A tryptophan in a surface loop is the landmark of this site on Immunity protein 26, from Bacillota. The surface it belongs to mixes aromatic rings with acidic side chains, and the binder is a nanobody.

Target sequence: MAKIIKYKIGDLFIVPLVDNLKGVGRVLNKNEDTILIELYKMKPITNILEFDYESVSNEKPIVIHWCYDDGIKKGIWEVFDNKPVLEEIEMPYFWYDDSGYKKYFISKGEWSSYRIKEDSIEIAKEDTNKYEPYGIGNEISERNRYIRRLCEKGLIN

Starting nanobody: QVQLQESGGGLVQAGGSLRLSCAASGSNVDLHLMGWYRQAPGKQRELVAVIRGRSTKYADSVKGRFTISRDNAKNTVYLQMDSLRPEDTAVYYCNALSSEDNAKFYWGQGTQVTVSS

Predicted starting complex, target first:
Amino acid sequence: MAKIIKYKIGDLFIVPLVDNLKGVGRVLNKNEDTILIELYKMKPITNILEFDYESVSNEKPIVIHWCYDDGIKKGIWEVFDNKPVLEEIEMPYFWYDDSGYKKYFISKGEWSSYRIKEDSIEIAKEDTNKYEPYGIGNEISERNRYIRRLCEKGLIN
Amino acid sequence: QVQLQESGGGLVQAGGSLRLSCAASGSNVDLHLMGWYRQAPGKQRELVAVIRGRSTKYADSVKGRFTISRDNAKNTVYLQMDSLRPEDTAVYYCNALSSEDNAKFYWGQGTQVTVSS
């Protein structure tokens, strides 16, 4: 119960969704107690033996996001395999608001907000819902994000 | 909500040093991404330094002279400014991202740094 589960880049992990349905994510990178994850675009499964890495990994992941590693360390996201990260990661755009100027932006990568003019594209406020927020999630918020994105794609109800 | 309070600004001769501090407070204080920006009169606010976990980045104009660091136990970020130049004169602002307020950056009120020749 109190054990801290170790993990490494490339680890595949189970994300419990609704009921007994499961999704799968992969650790792409790590910075202290935060991890960059991808969550696969897939029809949720009830048995991890149904997971076919080759078939889902060829599509763009439905979520790429930074989050705290507590989901793995506490065993909520069970690690079951490892696929080394040998590819360059194609980062999505993340949105943020610059409350000092009442403007909304999107940018890529870990450091995009530090050079707003060089790295960022201004967007309308209503367009922010097309992107994941710039920030760091946790196992609860990432699960909820995953469910929402899968539902938007018609992959769950 | 997160509140940020800068301190350590002041008047200093060129070639001197200052250390700025930014203390964060609030119920959702988890400040993995913090930074320092500055704004000189008539200019836009520009990045000086950012820290995220163990990673740091600096504007080219301050590399080798400024060092950003963080004390997580105190929810405080620091900016050590050495070899100061008159062009470093500006109001320095701390910013941070709260883990609970997705995509919203919080800003301090700023602290004045004035470098005389």
């Amino acid at each position: 119960m109190a054990k801290i589960i170790k993990y490494k880049i490339g680890d595949l992990f189970i994300v419990p969704l609704v009921d007994n349905l499961k999704g799968v994510g992969r650790v792409l990178n790590k910075n202290e107690d935060t991890i960059l994850i991808e969550l696969y675009k897939m029809k949720p499964i009830t048995n991890i033996l149904e997971f076919d890495y080759e078939s889902v990994s060829n599509e763009k992941p439905i979520v790429i996001h930074w989050c705290y590693d507590d989901g793995i360390k506490k065993g909520i996201w069970e690690v079951f395999d490892n696929k080394p990260v040998l590819e360059e990661i194609e980062m999505p755009y993340f949105w943020y608001d610059d409350s000092g100027y009442k403007k909304y932006f999107i940018s890529k990568g870990e450091w995009s907000s530090y050079r707003i003019k060089e790295d960022s594209i201004e967007i309308a406020k209503e367009d922010t819902n097309k992107y994941e927020p710039y920030g760091i999630g946790n196992e609860i918020s990432e699960r909820n994000r995953y469910i929402r994105r899968l539902c938007e794609k018609g992959l769950i109800n | 909500q997160v509140q940020l309070q800068e301190s350590g600004g002041g008047l200093v001769q060129a070639g001197g040093s200052l250390r700025l501090s930014c203390a964060a407070s609030g119920s959702n204080v988890d400040l993995h991404l913090m930074g320092w920006y500055r704004q000189a009169p008539g200019k836009q606010r520009e990045l000086v330094a950012v820290i995220r976990g163990r990673s740091t980045k600096y504007a080219d104009s301050v590399k080798g002279r400024f060092t950003i660091s963080r004390d997580n136990a105190k929810n405080t970020v620091y900016l050590q400014m050495d070899s100061l130049r008159p062009e470093d004169t500006a109001v320095y602002y701390c910013n941070a991202l709260s883990s609970e307020d997705n995509a919203k950056f919080y800003w301090g009120q700023g602290t004045q740094v004035t470098v005389s020749s």

The structures here are computed, and every verdict on binding is a prediction from a modelled interface, not a measurement.

At the start, the binder's CDR1 meets target D33 and Y68, its CDR2 lies against the tryptophan, W111, and its CDR3 runs along the target strand containing W95, Y96 and D97. Each mutant is built on the best design so far, called the reference, and compared with it.

Q: Binder H32 hydrogen-bonds to target D33 and rests on T34, Y68 and I136. Binder G53 grazes target N31 and E32, while A103 lies against target W95, Y96 and P133. What does H32E+G53R+A103P do?

A: Predicted affinity increases, and this mutant becomes the reference. The pose shifts, with binder E32 hydrogen-bonding to target Y68 and R53 forming a salt bridge with target D33. P103 keeps alanine's contacts, including a backbone hydrogen bond to target D97, and adds Y134. Charge pairing and a stiffer CDR3 could both help, but their effects cannot be separated.

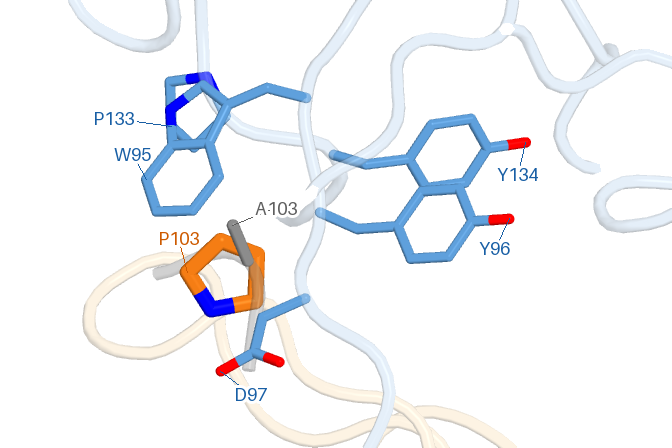
A103P is shown with the old side chain in gray, the new one in orange, and target W95, Y96, D97, P133 and Y134 in blue. The close-ups each come from a single predicted structure, whose polar contacts are dashed; a bond that most other predictions lack is treated as absent in the text.

Q: Binder E100 lies along the target loop around I136, hydrogen-bonds to S141 and pairs with R145, close to the like-charged E142. How does E100L fare?

A: Predicted binding is about the same, so E100 stays. Leucine touches target G135, I136 and G137 without the polar contacts. Losing an attraction and a repulsion together may roughly cancel out.

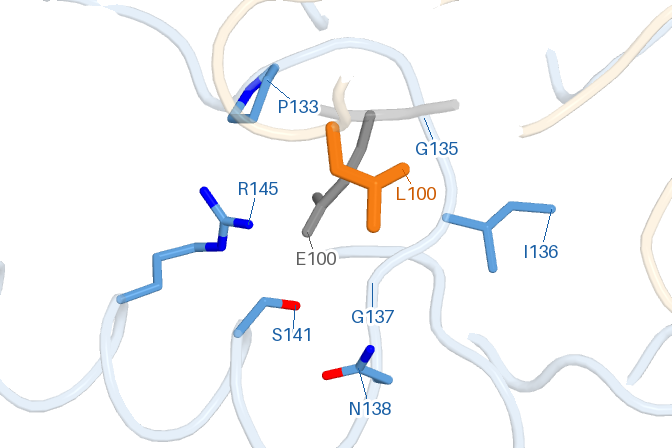
E100L is shown beside target P133, I136, S141 and R145.

Q: Binder N102 has no lasting contact with the target. What happens with N102Y?

A: The mutant is a better predicted binder and takes over as the reference. Tyrosine lies against target W95 and D97 and hydrogen-bonds to D97 and Y104. It probably suits this mixed patch because its ring covers aromatic surface while its hydroxyl can reach polar partners.

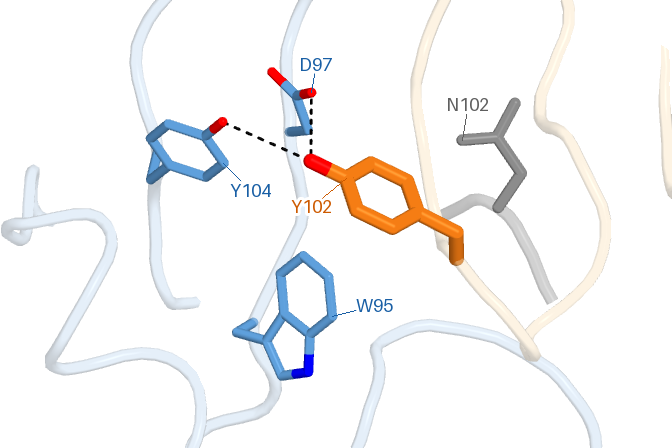
N102Y is shown with target W95, D97 and Y104.

Q: Binder Y102 now engages target W95, D97 and Y104, and P103 sits against target W95, Y96, P133 and Y134. What about Y102D+P103A?

A: The modelled interaction gets much weaker, and both substitutions are dropped. D102 only brushes target W95. A103 keeps the backbone bond but loses target Y96 and Y134, and binder L97 also leaves Y134. Lost packing is a likely cause, perhaps compounded by placing an acid near target D97.

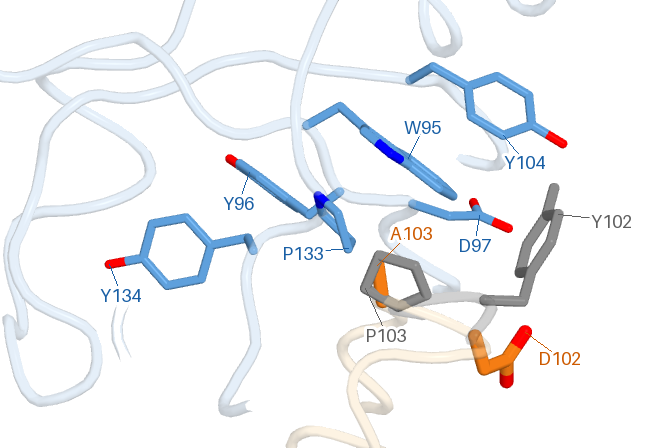
Y102D+P103A is shown among target W95, Y96, D97, Y104, P133 and Y134.

Q: Binder E100 reaches target S141 and R145. Does shortening it with E100D matter?

A: The prediction hardly moves, and the reference stands. Aspartate loses the bond to target S141 but touches H65 and I136 and still pairs with R145. Exact reach seems unimportant here.

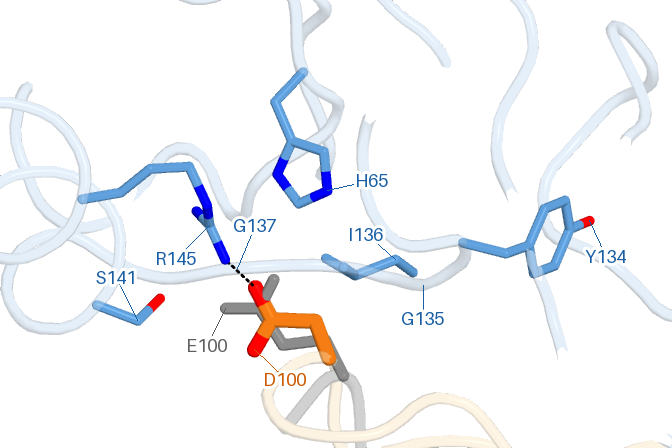
E100D is shown near target H65, I136, S141 and R145.

Q: Binder F105 rests on target Y96, I116 and Y134, with backbone bonds to D97 and S99. Binder E100 pairs with target R145, and Y102 covers target W95. What comes of E100D+Y102N+F105E?

A: This mutant falls far behind in the prediction and is discarded. D100 keeps its salt bridge, but N102 loses hold of the target, and E105 trades its packing and backbone bonds for a salt bridge to target K117. Since E100D alone is neutral, removing the two rings is the likelier cause.

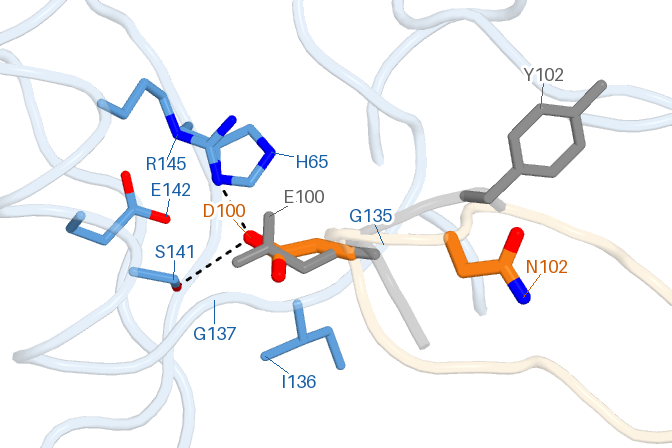
E100D and Y102N are shown, with target H65, I136, S141, E142 and R145 in view.

Q: Binder R54 makes no steady contact, and binder Y106 only skims target S99. What does R54S+Y106F change?

A: Predicted affinity holds level, and the pair is not kept. S54 remains free and F106 still skims target S99, so neither position appears to contribute much.

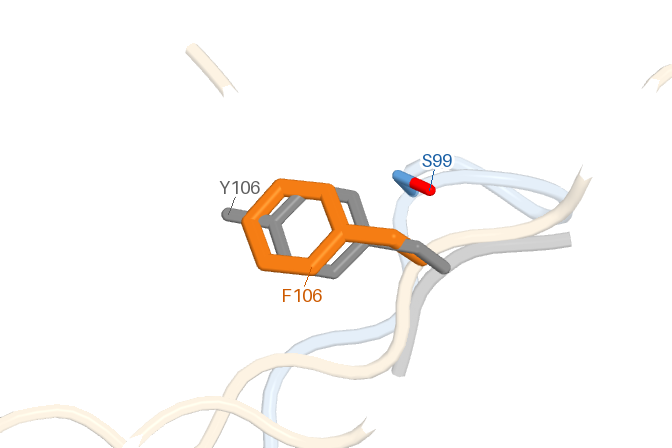
Y106F is shown next to target S99.

Q: What about R54S+E100D, which alters that same unengaged binder arginine and the glutamate bonded to target S141 and R145?

A: The mutant roughly ties with the reference in the prediction and is set aside. This time D100 makes only glancing contact with target P133. The salt bridge disappears at no clear cost, which suggests it is worth little overall.

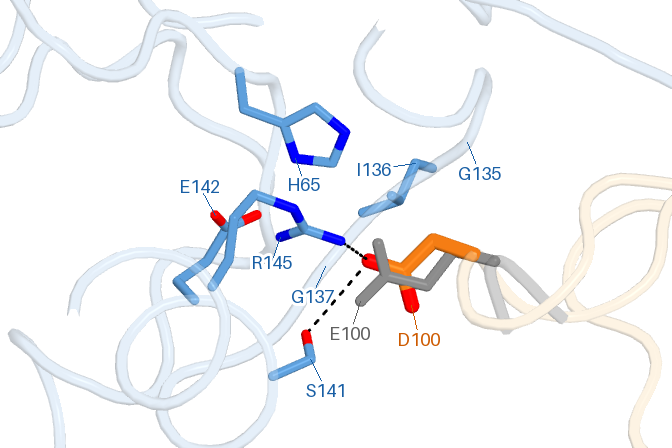
E100D is shown with target H65, I136, S141, E142 and R145.

Q: Binder N28, in CDR1, has no regular partner on the target. How does N28I do?

A: The modelled interaction is essentially unchanged, so N28 remains. Isoleucine finds no partner either, and a hydrophobic side chain presumably offers little without a surface to cover.

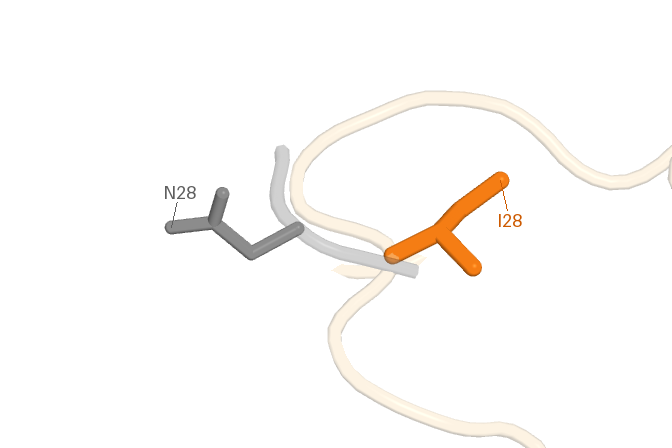
N28I is shown with no target residue close enough to draw.

Q: Binder L33 leans on target W111. What is the effect of L33I?

A: It makes no appreciable difference to predicted binding, and L33 stays. Isoleucine leans on the same tryptophan, which apparently accepts either branching pattern.

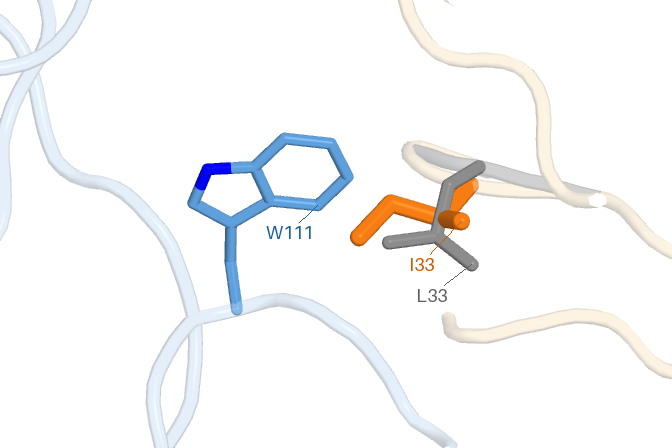
L33I is shown against target W111.

Q: Besides its polar contacts, binder E100 touches target P133, I136 and G137. What does E100V do?

A: Predicted affinity is similar, and the reference is retained. Valine rests on target P133, G135 and I136, echoing the tolerance for leucine. Binder Y102 also loses its hydrogen bond to target Y104, hinting that this bond is not essential.

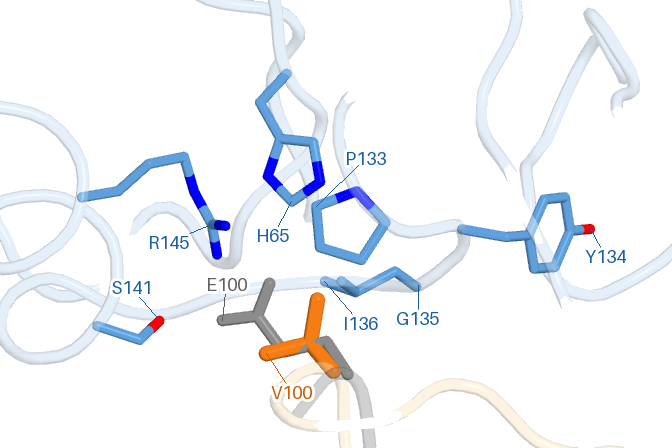
E100V is shown beside target P133, G135, I136, S141 and R145.

Q: Binder L97 contacts target Y134, while Y102 covers target W95 and bonds to D97 and Y104. How does L97Q+Y102F fare?

A: It is a far poorer predicted binder and is rejected. The model cannot place this mutant reliably, so there are no contacts to explain the result. Making position 97 polar or removing the hydroxyl at 102 could each contribute.

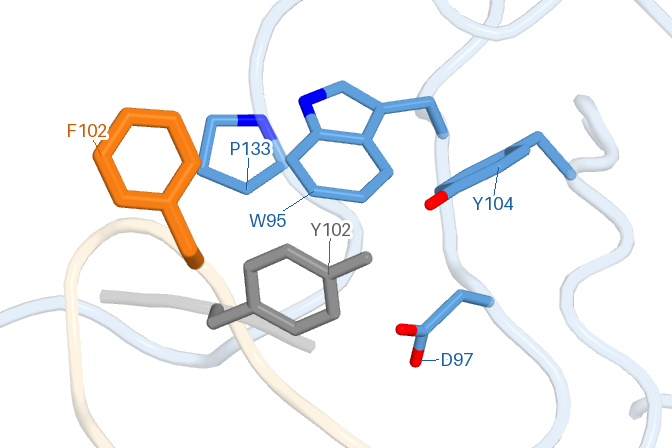
Y102F is shown with target W95, D97, Y104 and P133.

Q: Binder S55 hydrogen-bonds to target E32, while its neighbour R54 is unengaged. What happens with R54S+S55I?

A: The pair is predicted to improve binding, and both substitutions enter the reference. I55 lies against target E32 and D33, and binder R52 gains a hydrogen bond to target Y68. S54 still has no steady contact and appears in two neutral mutants, so isoleucine is the likelier contributor, though it is never tested alone. Even acidic residues have carbon atoms that a nonpolar side chain can cover.

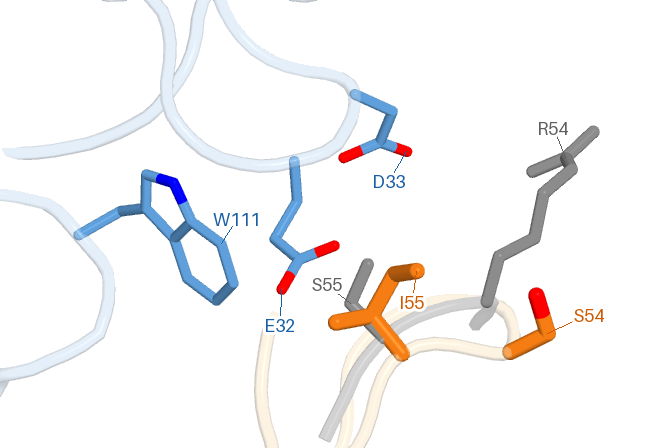
R54S+S55I is shown near target E32, D33 and W111.

Q: Binder L33 now touches target W111 and Y114, E100 pairs with target R145, and F105 contacts target Y96, D98, Y114 and Y134. What does L33R+E100R+F105L bring?

A: Predicted affinity decreases, so none is adopted. R33 stays on target W111 and bonds to its backbone but leaves Y114, while R100 merely grazes target P133. L105 keeps the backbone bonds yet loses target Y114 and Y134. Thinner packing on these tyrosines may be responsible, although the added positive charges could matter too.

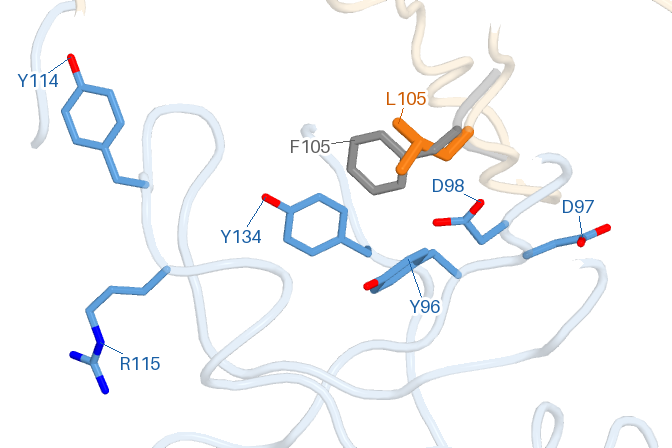
F105L is shown among target Y96, D97, D98, Y114, R115 and Y134.

Q: Binder L97 sits against target Y134, and Y106 lightly touches target S99. Where does L97Q+Y106S land?

A: It comes out far behind in the prediction, leaving the reference in place. The pose shifts, Q97 only brushes target G135, and S106 remains marginal. Binder R52 also loses its bond to target Y68. Both mutants containing L97Q fare badly, which points to a need for nonpolar contact with target Y134, though neither isolates the substitution.

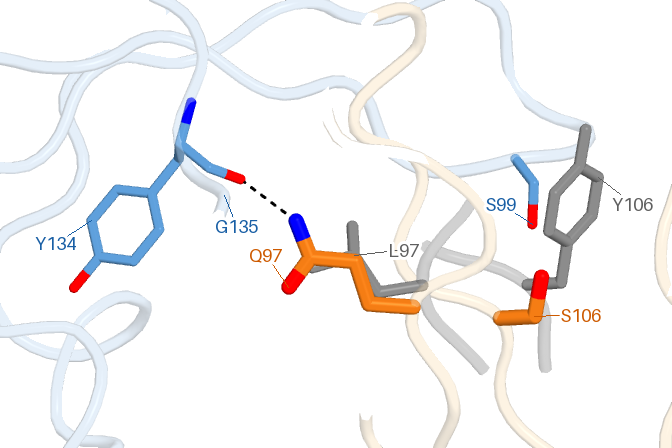
L97Q+Y106S is shown with target S99, Y134 and G135.

Q: Binder R52 pairs with target D33 and contacts Y68, W111 and I136. Binder R53 pairs with target D33 and D70, and I55 covers target E32 and D33. What about R52K+R53Y+I55F?

A: The trio is predicted to impair binding severely and is not kept. K52 retains only packing against target Y68, Y53 has no stable contact, and F55 covers the same residues as isoleucine. The loss of these salt bridges to the acidic patch is the most plausible reason.

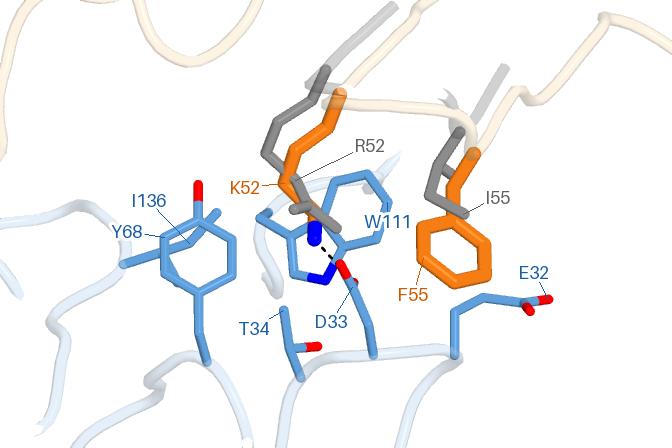
R52K and I55F are shown with target E32, D33, T34, Y68, W111 and I136.

Q: Binder R53 lies on target Y68 as it bridges D33 and D70, and E100 bonds to target S141 and R145. What does R53F+E100D do?

A: The modelled interaction weakens sharply, and the reference stands. F53 still lies on target Y68 but cannot pair with the acids, and binder R52 loses its hydrogen bond to Y68. D100 keeps its polar partners. Given the earlier neutrality of E100D, the missing arginine probably explains the drop.

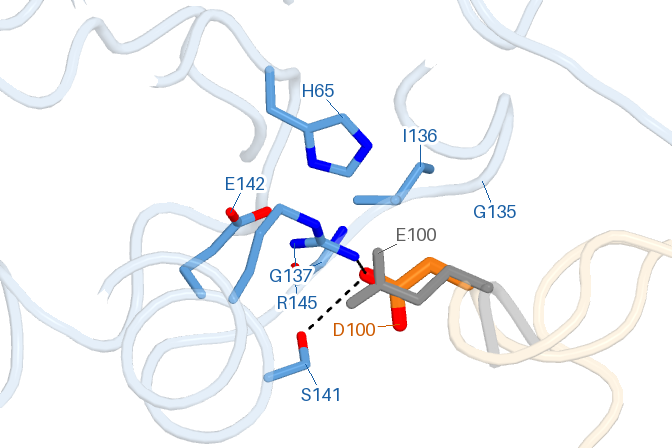
E100D is shown alongside target G135, I136, G137, S141, E142 and R145.

The best design overall carries H32E+G53R+R54S+S55I+N102Y+A103P. It is a far better predicted binder than the starting nanobody, with an interface modelled at moderate confidence.

Final nanobody: QVQLQESGGGLVQAGGSLRLSCAASGSNVDLELMGWYRQAPGKQRELVAVIRRSITKYADSVKGRFTISRDNAKNTVYLQMDSLRPEDTAVYYCNALSSEDYPKFYWGQGTQVTVSS

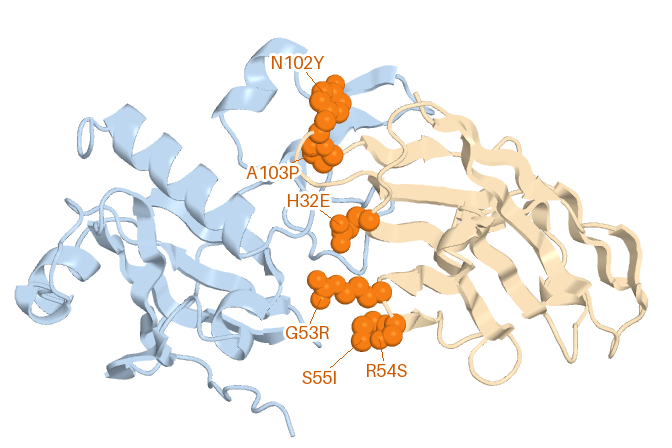
The final complex shows the target in pale blue and the binder in pale orange, with side chains that differ from the start as orange spheres.

The predictions favor a binder that serves two different patches. Facing target D33, Y68 and D70, they favor arginines at binder positions 52 and 53, with isoleucine alongside at 55 and binder E32 bonding to target Y68. Facing target W95, Y96 and Y134, they favor rings and nonpolar bulk in CDR3: L97, Y102, P103 and F105, with backbone hydrogen bonds to target D97 and S99. Binder L33, Y37, L47 and V50 complete the interface on the target loop carrying W111 and Y114.

Binder position 100 accepts acidic or aliphatic side chains despite its many contacts, and positions 28 and 54 seem to offer little. The changes to avoid, judging from mutants with several substitutions, are an aromatic residue in place of R53, a polar one at 97, and the loss of the rings at 102 and 105.